The target was NADH dehydrogenase [ubiquinone] 1 alpha subcomplex assembly factor 3 from Comamonadaceae, or possibly one domain of it. Its site combined strands with neighboring helices and loops, offering hydrophobic patches, exposed backbone and scattered charges.

Target sequence: MLSLGKTYNLTTELAIFKKHQRMKLHPDASNAYAIQSYSDEGVVVNGISQICPLLLCSVQGPQKWSADSFENLSQASFDELLPFGPELVLFGSGKRIRFPSPKLIQGLIHKRIGVETMDNGAACRTFNVLAGEGRHVVLALIPHQD

Starting minibinder, 64 residues: MSEYEKIKRAFIKIYKEKGEDDAINFRAEIRFEQMIPYIETEEEREELAEYIEFQMKILIRIIR

Predicted starting complex, target first:
């Protein structure tokens, strides 16, 4: 028997269950695009969910990225980051560290833009630290497929 | 704790105990070992070594 005060909300129960799988972050006050939380599906920035694959620029905010898997990465995928001109790219390779071939990041190398590879969770935490310090960085996340 | 963060924690410990140069050398060696499987030519290996030296300065900024 259901009433307003006693109705079980399946969506609420799923949200509670998923809460154990979502990592909360404590953004610095000076970071306009701080990541508030992250999960296997993406990140929350300024109250808005951004689904992987994604770019998050510390200066320009969330941006479109075409790279939908590690296996589909190409030089063109990383060359999409060149117009932002960041000092560092934080590449989240998903659940575990997987390094892109040096051939794929040649455009970034030639422009002396660093590429730091890590799992997506570490990438999100590092983004908040560096962006909170006022650095021009781009977070690049592929889906958390594996 | 992620694999990246385990390596970062070791880097910080060496930095505090032995100084910046030793920490950089430790991290550079590990990074080189991590990327060797993706390298096929001597030219690529030399470019990677130069790039890793550049990247280590960025890693210093991550220690906070």

All structures and outcomes here were computed, and none was tested experimentally.

At the start, binder Y4 in helix 1 lay against target E116, M118 and A122 and hydrogen-bonded to E116, while binder E5 paired with target R125. From helix 2, R31, Q34, M35 and Y38 gathered around target F99. From helix 3, Y51 and Q55 hydrogen-bonded to the strand backbone at target V115. Each round edited the best design so far, called the parent.

Round 1 made Y38L, E53K and R61K, and the predicted outcome for binding was a gain over the start. Binder L38 kept the helix 2 contact with target F99, and position 53 stayed off the interface. In helix 3, R61 had paired with target E87 but sat near the like-charged R135; in the shifted pose, K61 made a backbone hydrogen bond to R135. Reduced repulsion may have helped, although no edit was isolated. All three were carried forward.

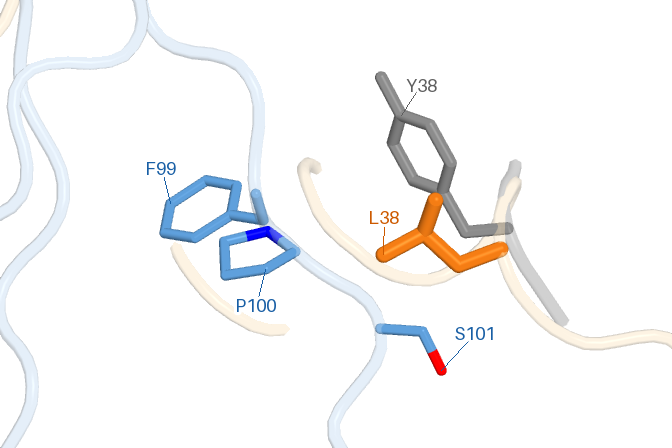
Y38L near target F99, P100 and S101, with the old binder laid onto the new pose, the old side chain gray, the new one orange and target residues blue. Only one of the repeated predictions is pictured each time, with dashes for its possible hydrogen bonds; the text counts only contacts that most of the models share.

Round 2 made Y4H, and predicted binding worsened sharply. The helix 1 tyrosine had both hydrogen-bonded to target E116 and covered M118 and A122, and with histidine the binder could not be placed reliably. The smaller, more polar ring probably could not do both jobs. The parent stayed.

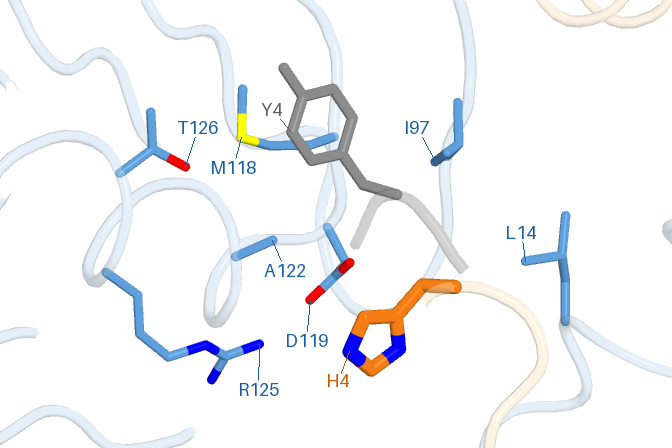
Y4H laid onto the parent's pose, near target I97, M118 and A122.

With K6L, L38M and F54I in round 3, the binder was predicted to hold the target far less firmly. Binder F54 in helix 3 had rested on target R112, whereas I54 only grazed target I109. Binder M38 still met target F99, and position 6 had no lasting contact. The pose moved, bringing binder Y51 onto target P102. The β-branched isoleucine may have fitted poorly, but the edits could not be separated, and none was kept.

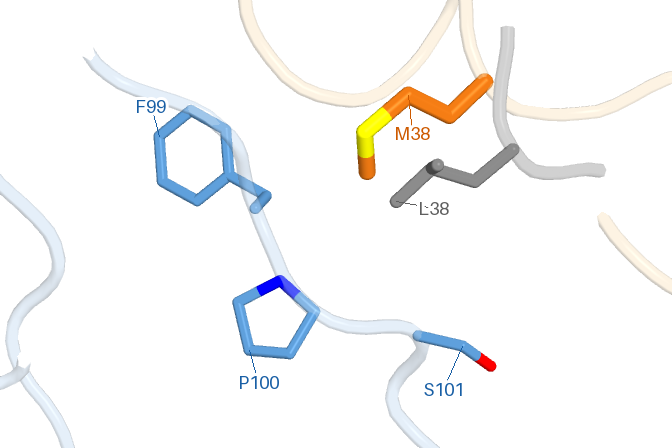
L38M beside target F99, P100 and S101.

In round 4, E20K, R27Y and A28G, all in helix 2, disfavored binding in the prediction. Binder R27 had formed a salt bridge with target E116 in the parent, and tyrosine replaced it with a hydrogen bond. Positions 20 and 28 remained off the interface. The lost charge was a plausible cause, as was glycine's tendency to loosen a helix. The edits were dropped.

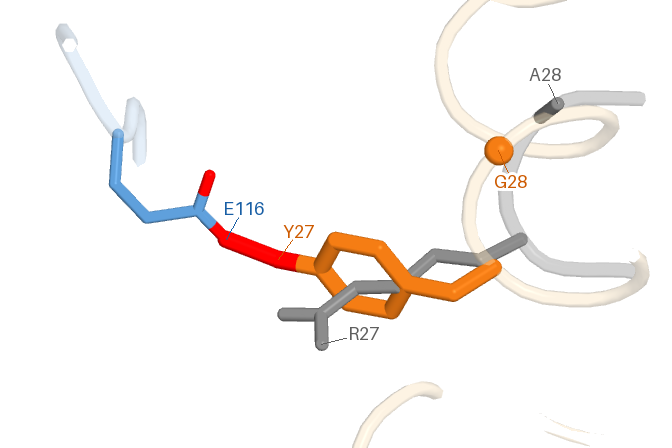
R27Y and A28G with target E116.

Round 5 put R27I in place, and the modelled binder plausibly bound worse. Isoleucine lost the salt bridge to target E116 and found no other partner, and the pose shifted. New packing of binder Q55 against target V115 did not compensate. This single edit suggested that position 27 needed a long, positive side chain, and arginine stayed.

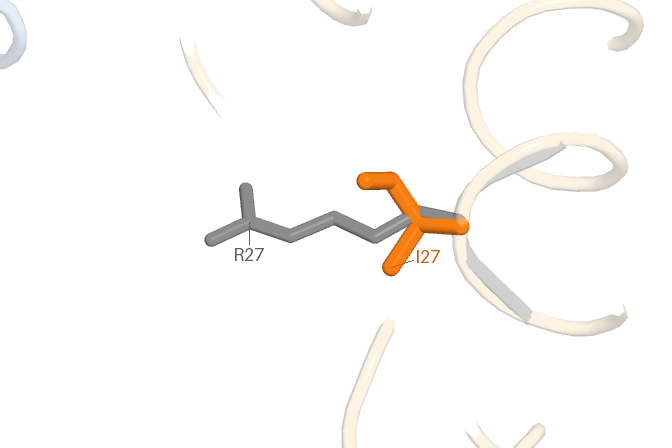
R27I with the old binder laid onto the new pose and no target residue close enough to draw.

With S2D, F32L and Q55R in round 6, the predicted complex seemed much more loosely bound. No dependable pose emerged. In the parent, binder S2 had hydrogen-bonded to target D119 and binder Q55 to the backbone of target V115, while F32 had no regular partner. Aspartate might have repelled D119, and arginine might have been too long to sit against the strand. The set was discarded.

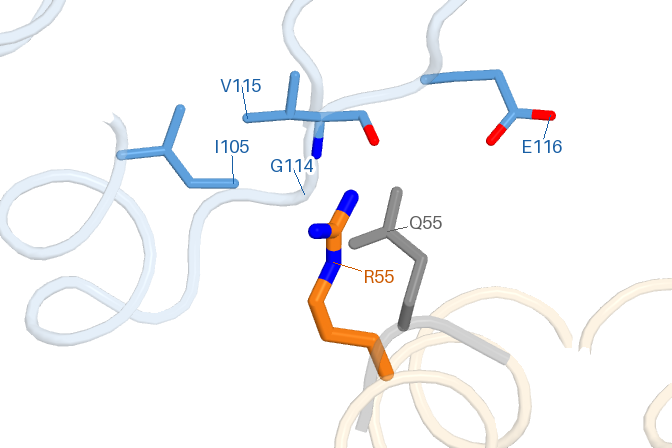
Q55R laid onto the parent's pose, near target I105, G114, V115 and E116.

Round 7 made Y51I, and the computed result was a loss in binding. The helix 3 tyrosine had lain across target I105 and I109, whereas isoleucine met target P102 instead. The shorter side chain apparently could not cover the same hydrophobic face of the target helix, and it had no hydroxyl to offer the adjacent strand. Y51 was retained.

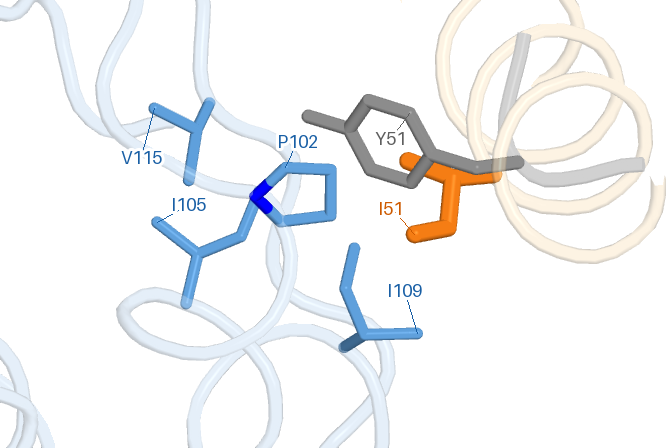
Y51I among target P102, I105, I109 and V115.

Round 8 made K8M, and predicted binding improved. The helix 1 lysine had made no lasting contact, and methionine only brushed target E116. The pose shifted, however, so that binder Q55 packed against target V115 and binder I62 gained a backbone hydrogen bond to target R135. The benefit may therefore have been indirect, through better seating of helix 3. This design became the parent.

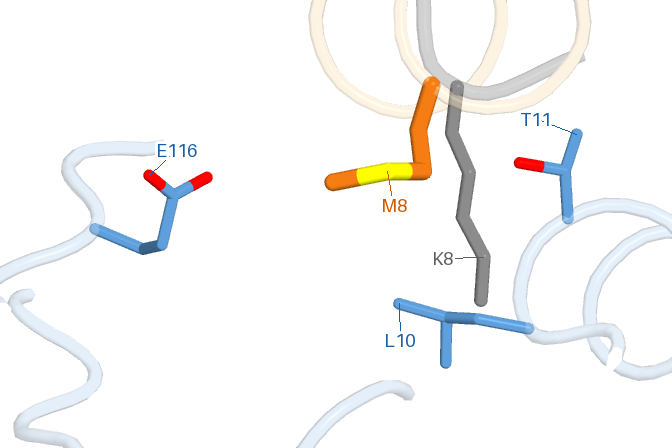
K8M near target L10, T11 and E116, with the old binder laid onto the new pose.

With F54L in round 9, the binder was predicted to hold the target about as firmly. Leucine only skimmed target R112, where phenylalanine had packed. Binder I62 gained packing against target R135, while binder Q55 lost its packing on target V115 and its hydrogen bond to E116. These changes may have offset each other, and the ring seemed dispensable in this parent. The edit was not adopted.

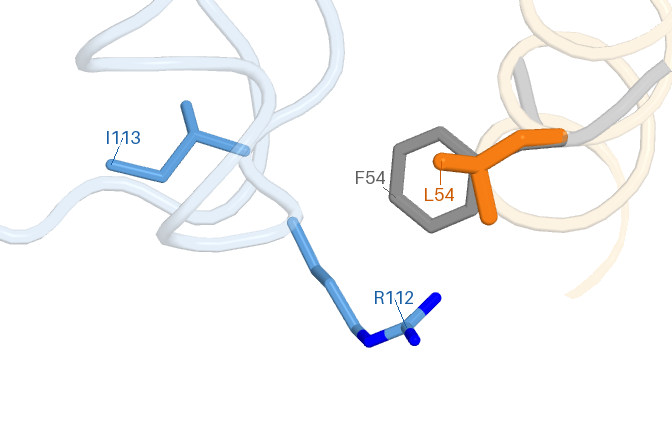
F54L beside target R112 and I113.

In round 10, I7E, R31K and L48F strongly favored predicted binding. In helix 3, L48 had scarcely reached target P102, and F48 now packed against it. Binder K31 kept the contact with target F99 but gave up arginine's salt bridge to E116, and position 7 stayed off the interface. Binder Y51 left target I105 and gained a hydrogen bond to the backbone of I113, while binder I62 settled against target R135. Aromatic rings stack well on proline, making F48 an attractive explanation, though it was not tested alone. All three edits entered the parent.

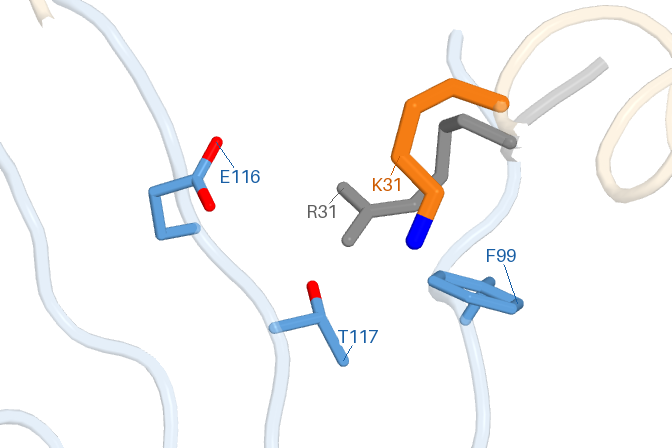
R31K near target F99, E116 and T117.

Round 11 put E5M, K31S and K61L in place, and the modelled binder plausibly bound far worse. Its placement became uncertain. Binder E5 had touched target A122 and paired with R125, a salt bridge that methionine could not make. Serine at 31 was probably too short to reach target F99. Binder K61 had bonded to target R135 through backbone, so the cost of leucine there was less clear. Nothing was kept.

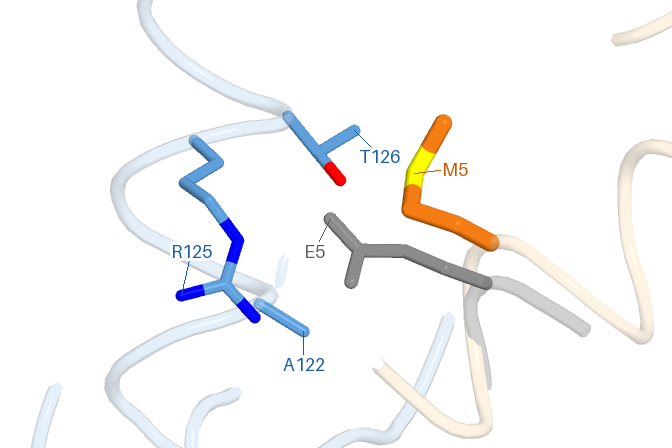
E5M laid onto the parent's pose, near target A122, R125 and T126.

With E20K, I39L and F54L in round 12, the computed complex seemed far looser. Binder L39, in the loop after helix 2, still met target P102, binder L54 still met target R112, and position 20 remained free. Binder Q55 lost packing against target G114 and V115, while binder Y51 and I62 picked up target I105 and L130, respectively. These contacts did not readily explain so large a drop, and F54L alone had been neutral in an earlier parent. The edits were set aside.

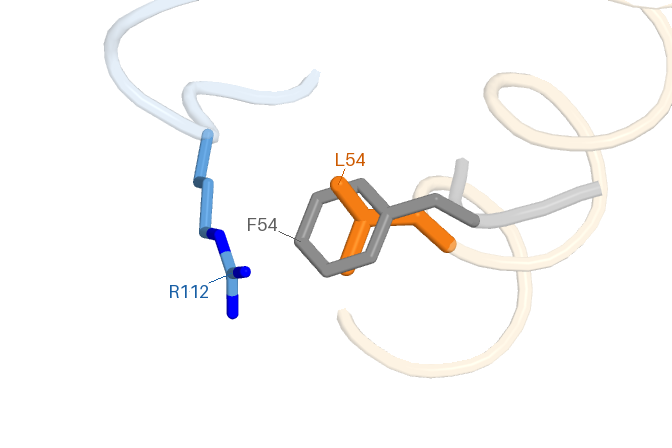
F54L beside target R112.

Round 13 made D21E, R27Y and A49K, and the predicted outcome was a large loss in binding. Tyrosine again reduced the salt bridge with target E116 to a hydrogen bond, and positions 21 and 49 had no steady partners. As the pose moved, binder L59 came away from target L88 and E116, although contacts formed with target D119, I105 and L130. The missing charge at 27 was the likeliest cause. The parent was unchanged.

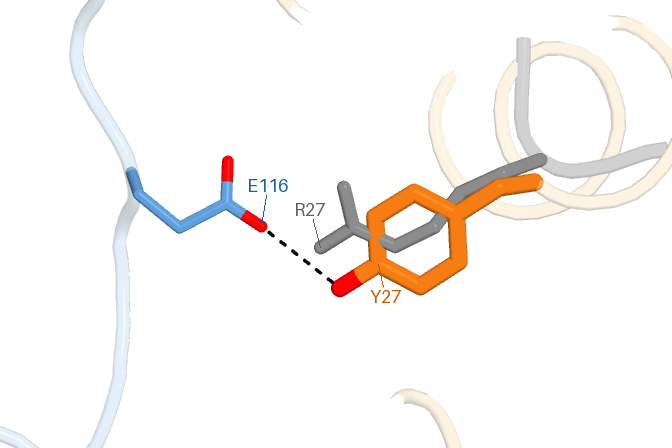
R27Y beside target E116.

Round 14 made L38I, I39L and K61P, and computed binding worsened greatly. No pose could be trusted. In the parent, binder L38 had lain against target F99 and S101, with binder I39 against target P102, so exchanging their branching may have spoiled the fit. Proline at 61 could also have distorted helix 3 and disrupted the backbone hydrogen bond to target R135. All three were dropped.

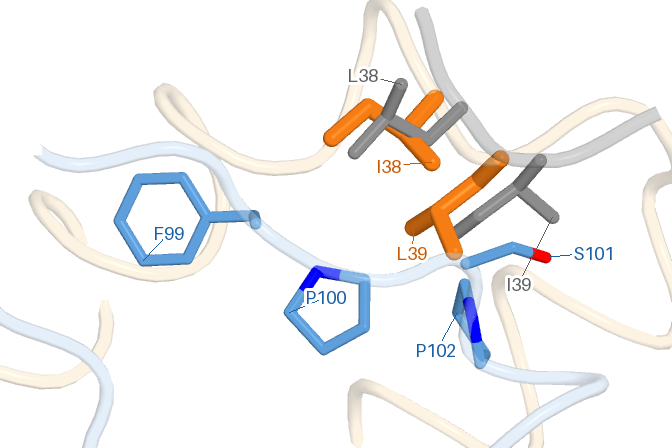
L38I and I39L laid onto the parent's pose, near target F99, P100, S101 and P102.

With E5D, E44D and K61L in round 15, the binder was expected to hold the target much less firmly. Binder D5 kept the salt bridge to target R125 but lost the packing on A122, and D44 in helix 3 no longer paired with target K103. Binder L61 preserved the backbone bond to target R135. Elsewhere, binder L59 left target L88, and contacts formed with target D119 and L130. The shorter acids probably lacked glutamate's reach, though neither was tested alone. The parent stayed.

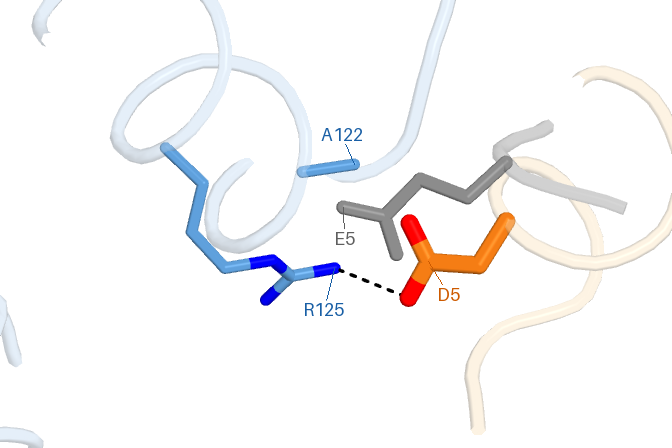
E5D beside target A122 and R125.

In round 16, R27Y alone strongly disfavored predicted binding. Without the arginine that had paired with target E116, the binder had no reliable placement. This showed that the edit was harmful by itself in this parent and, together with R27I, supported the inference that E116 needed a charged partner at this position. R27 was retained.

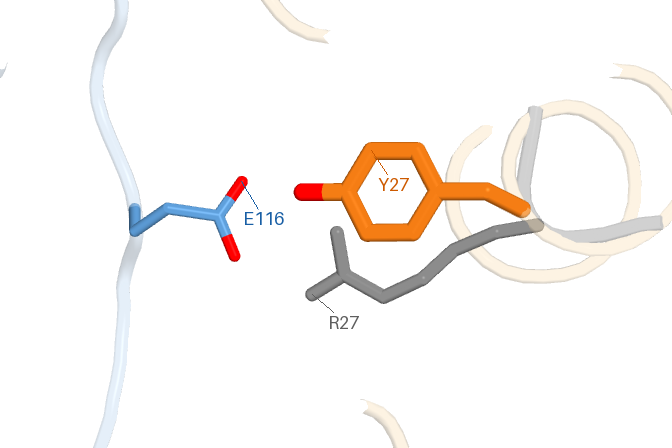
R27Y laid onto the parent's pose, with target E116.

Round 17 put E44P, K61N and I62P in place, and the modelled binder plausibly bound much worse. Binder P44 lost the salt bridge to target K103. N61 and P62 only grazed target R135, giving up their backbone bonds and the packing of I62 on target L88. The pose shifted, and helix 1 gained contacts with target E13 and F17, while binder E5, I39 and L59 lost packing. Prolines may have deformed helix 3 as well as removing useful side chains. None was carried forward.

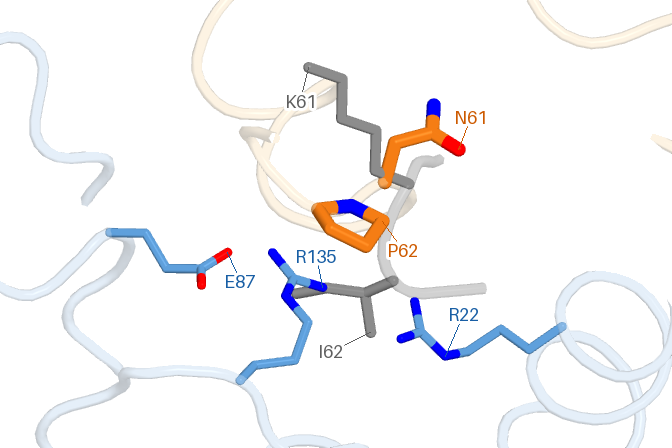
I62P and K61N near target R22, E87 and R135, with the old binder laid onto the new pose.

With Y4Q, E5Q and L59Y in round 18, the predicted complex seemed far more loosely bound. No credible pose remained. The glutamines removed the ring that had covered target M118 and A122 and the charge that had paired with target R125. Tyrosine at 59 may also have crowded target L88 and E116, where leucine had fitted. Any of these could have contributed, and the set was discarded.

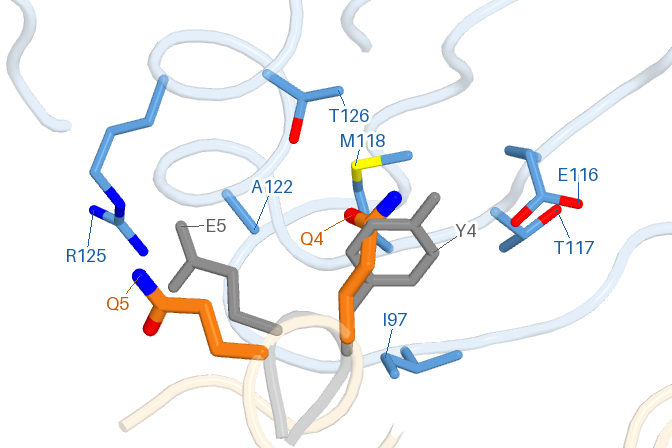
Y4Q and E5Q laid onto the parent's pose, near target E116, M118, A122 and R125.

Round 19 made Q34E, F54M and K61G, and the computed outcome was a loss in binding against the parent. Binder E34 still met target F99, binder M54 still met target R112, and binder G61 kept the backbone bond to target R135. The contacts did not explain the loss, though glycine may have frayed the end of helix 3. The edits were not kept.

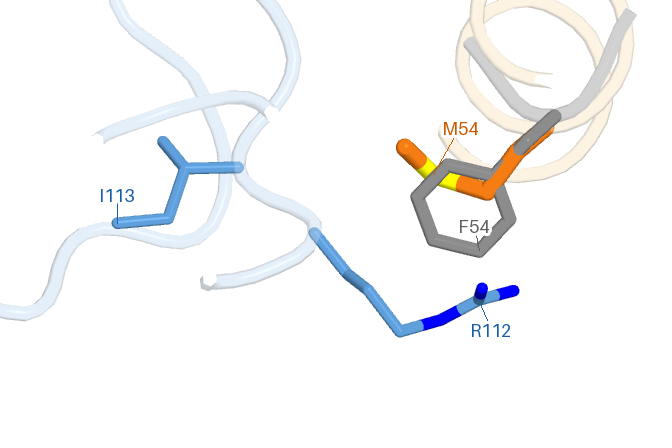
F54M beside target R112 and I113.

The best design overall came from round 10 and carried I7E, K8M, R31K, Y38L, L48F, E53K and R61K. It was predicted to bind far better than the start, with a confidently modelled interface.

Final sequence: MSEYEKEMRAFIKIYKEKGEDDAINFRAEIKFEQMIPLIETEEEREEFAEYIKFQMKILIKIIR

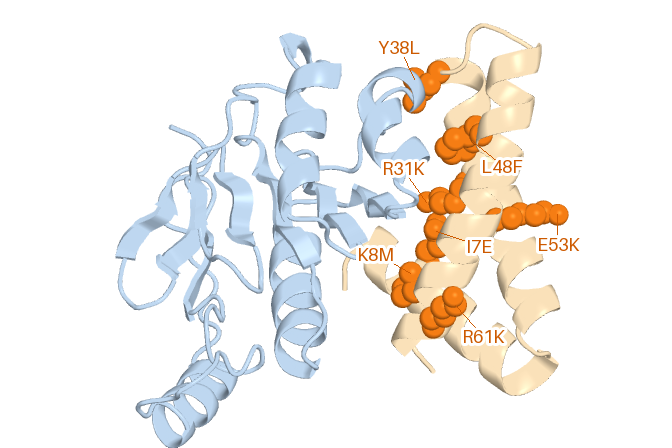
The whole final complex, with the target pale blue, the binder pale orange and side chains that differ from the start as orange spheres.

The predictions favored a binder that surrounded target E116, with Y4 supplying a ring and a hydroxyl, R27 a positive charge, Q55 an amide and L59 aliphatic packing. They also favored covering target F99 and P102 with binder K31, Q34, M35, L38, I39 and F48, through hydrophobic side chains or the carbon stems of polar ones. Binder Y51 and Q55 hydrogen-bonded to the target's exposed backbone, and binder I62 rested on target L88 and R135. At the edges, glutamates at binder positions 5 and 44 reached target R125 and K103.

The clearest things to avoid, each shown by a single edit, were histidine at 4, isoleucine at 51 and an uncharged replacement for R27. Combined edits argued less directly against shortening the glutamates, placing arginine at 55, and putting proline or glycine in the helices. Position 54 tolerated leucine in one parent, but no substitution there improved predicted binding.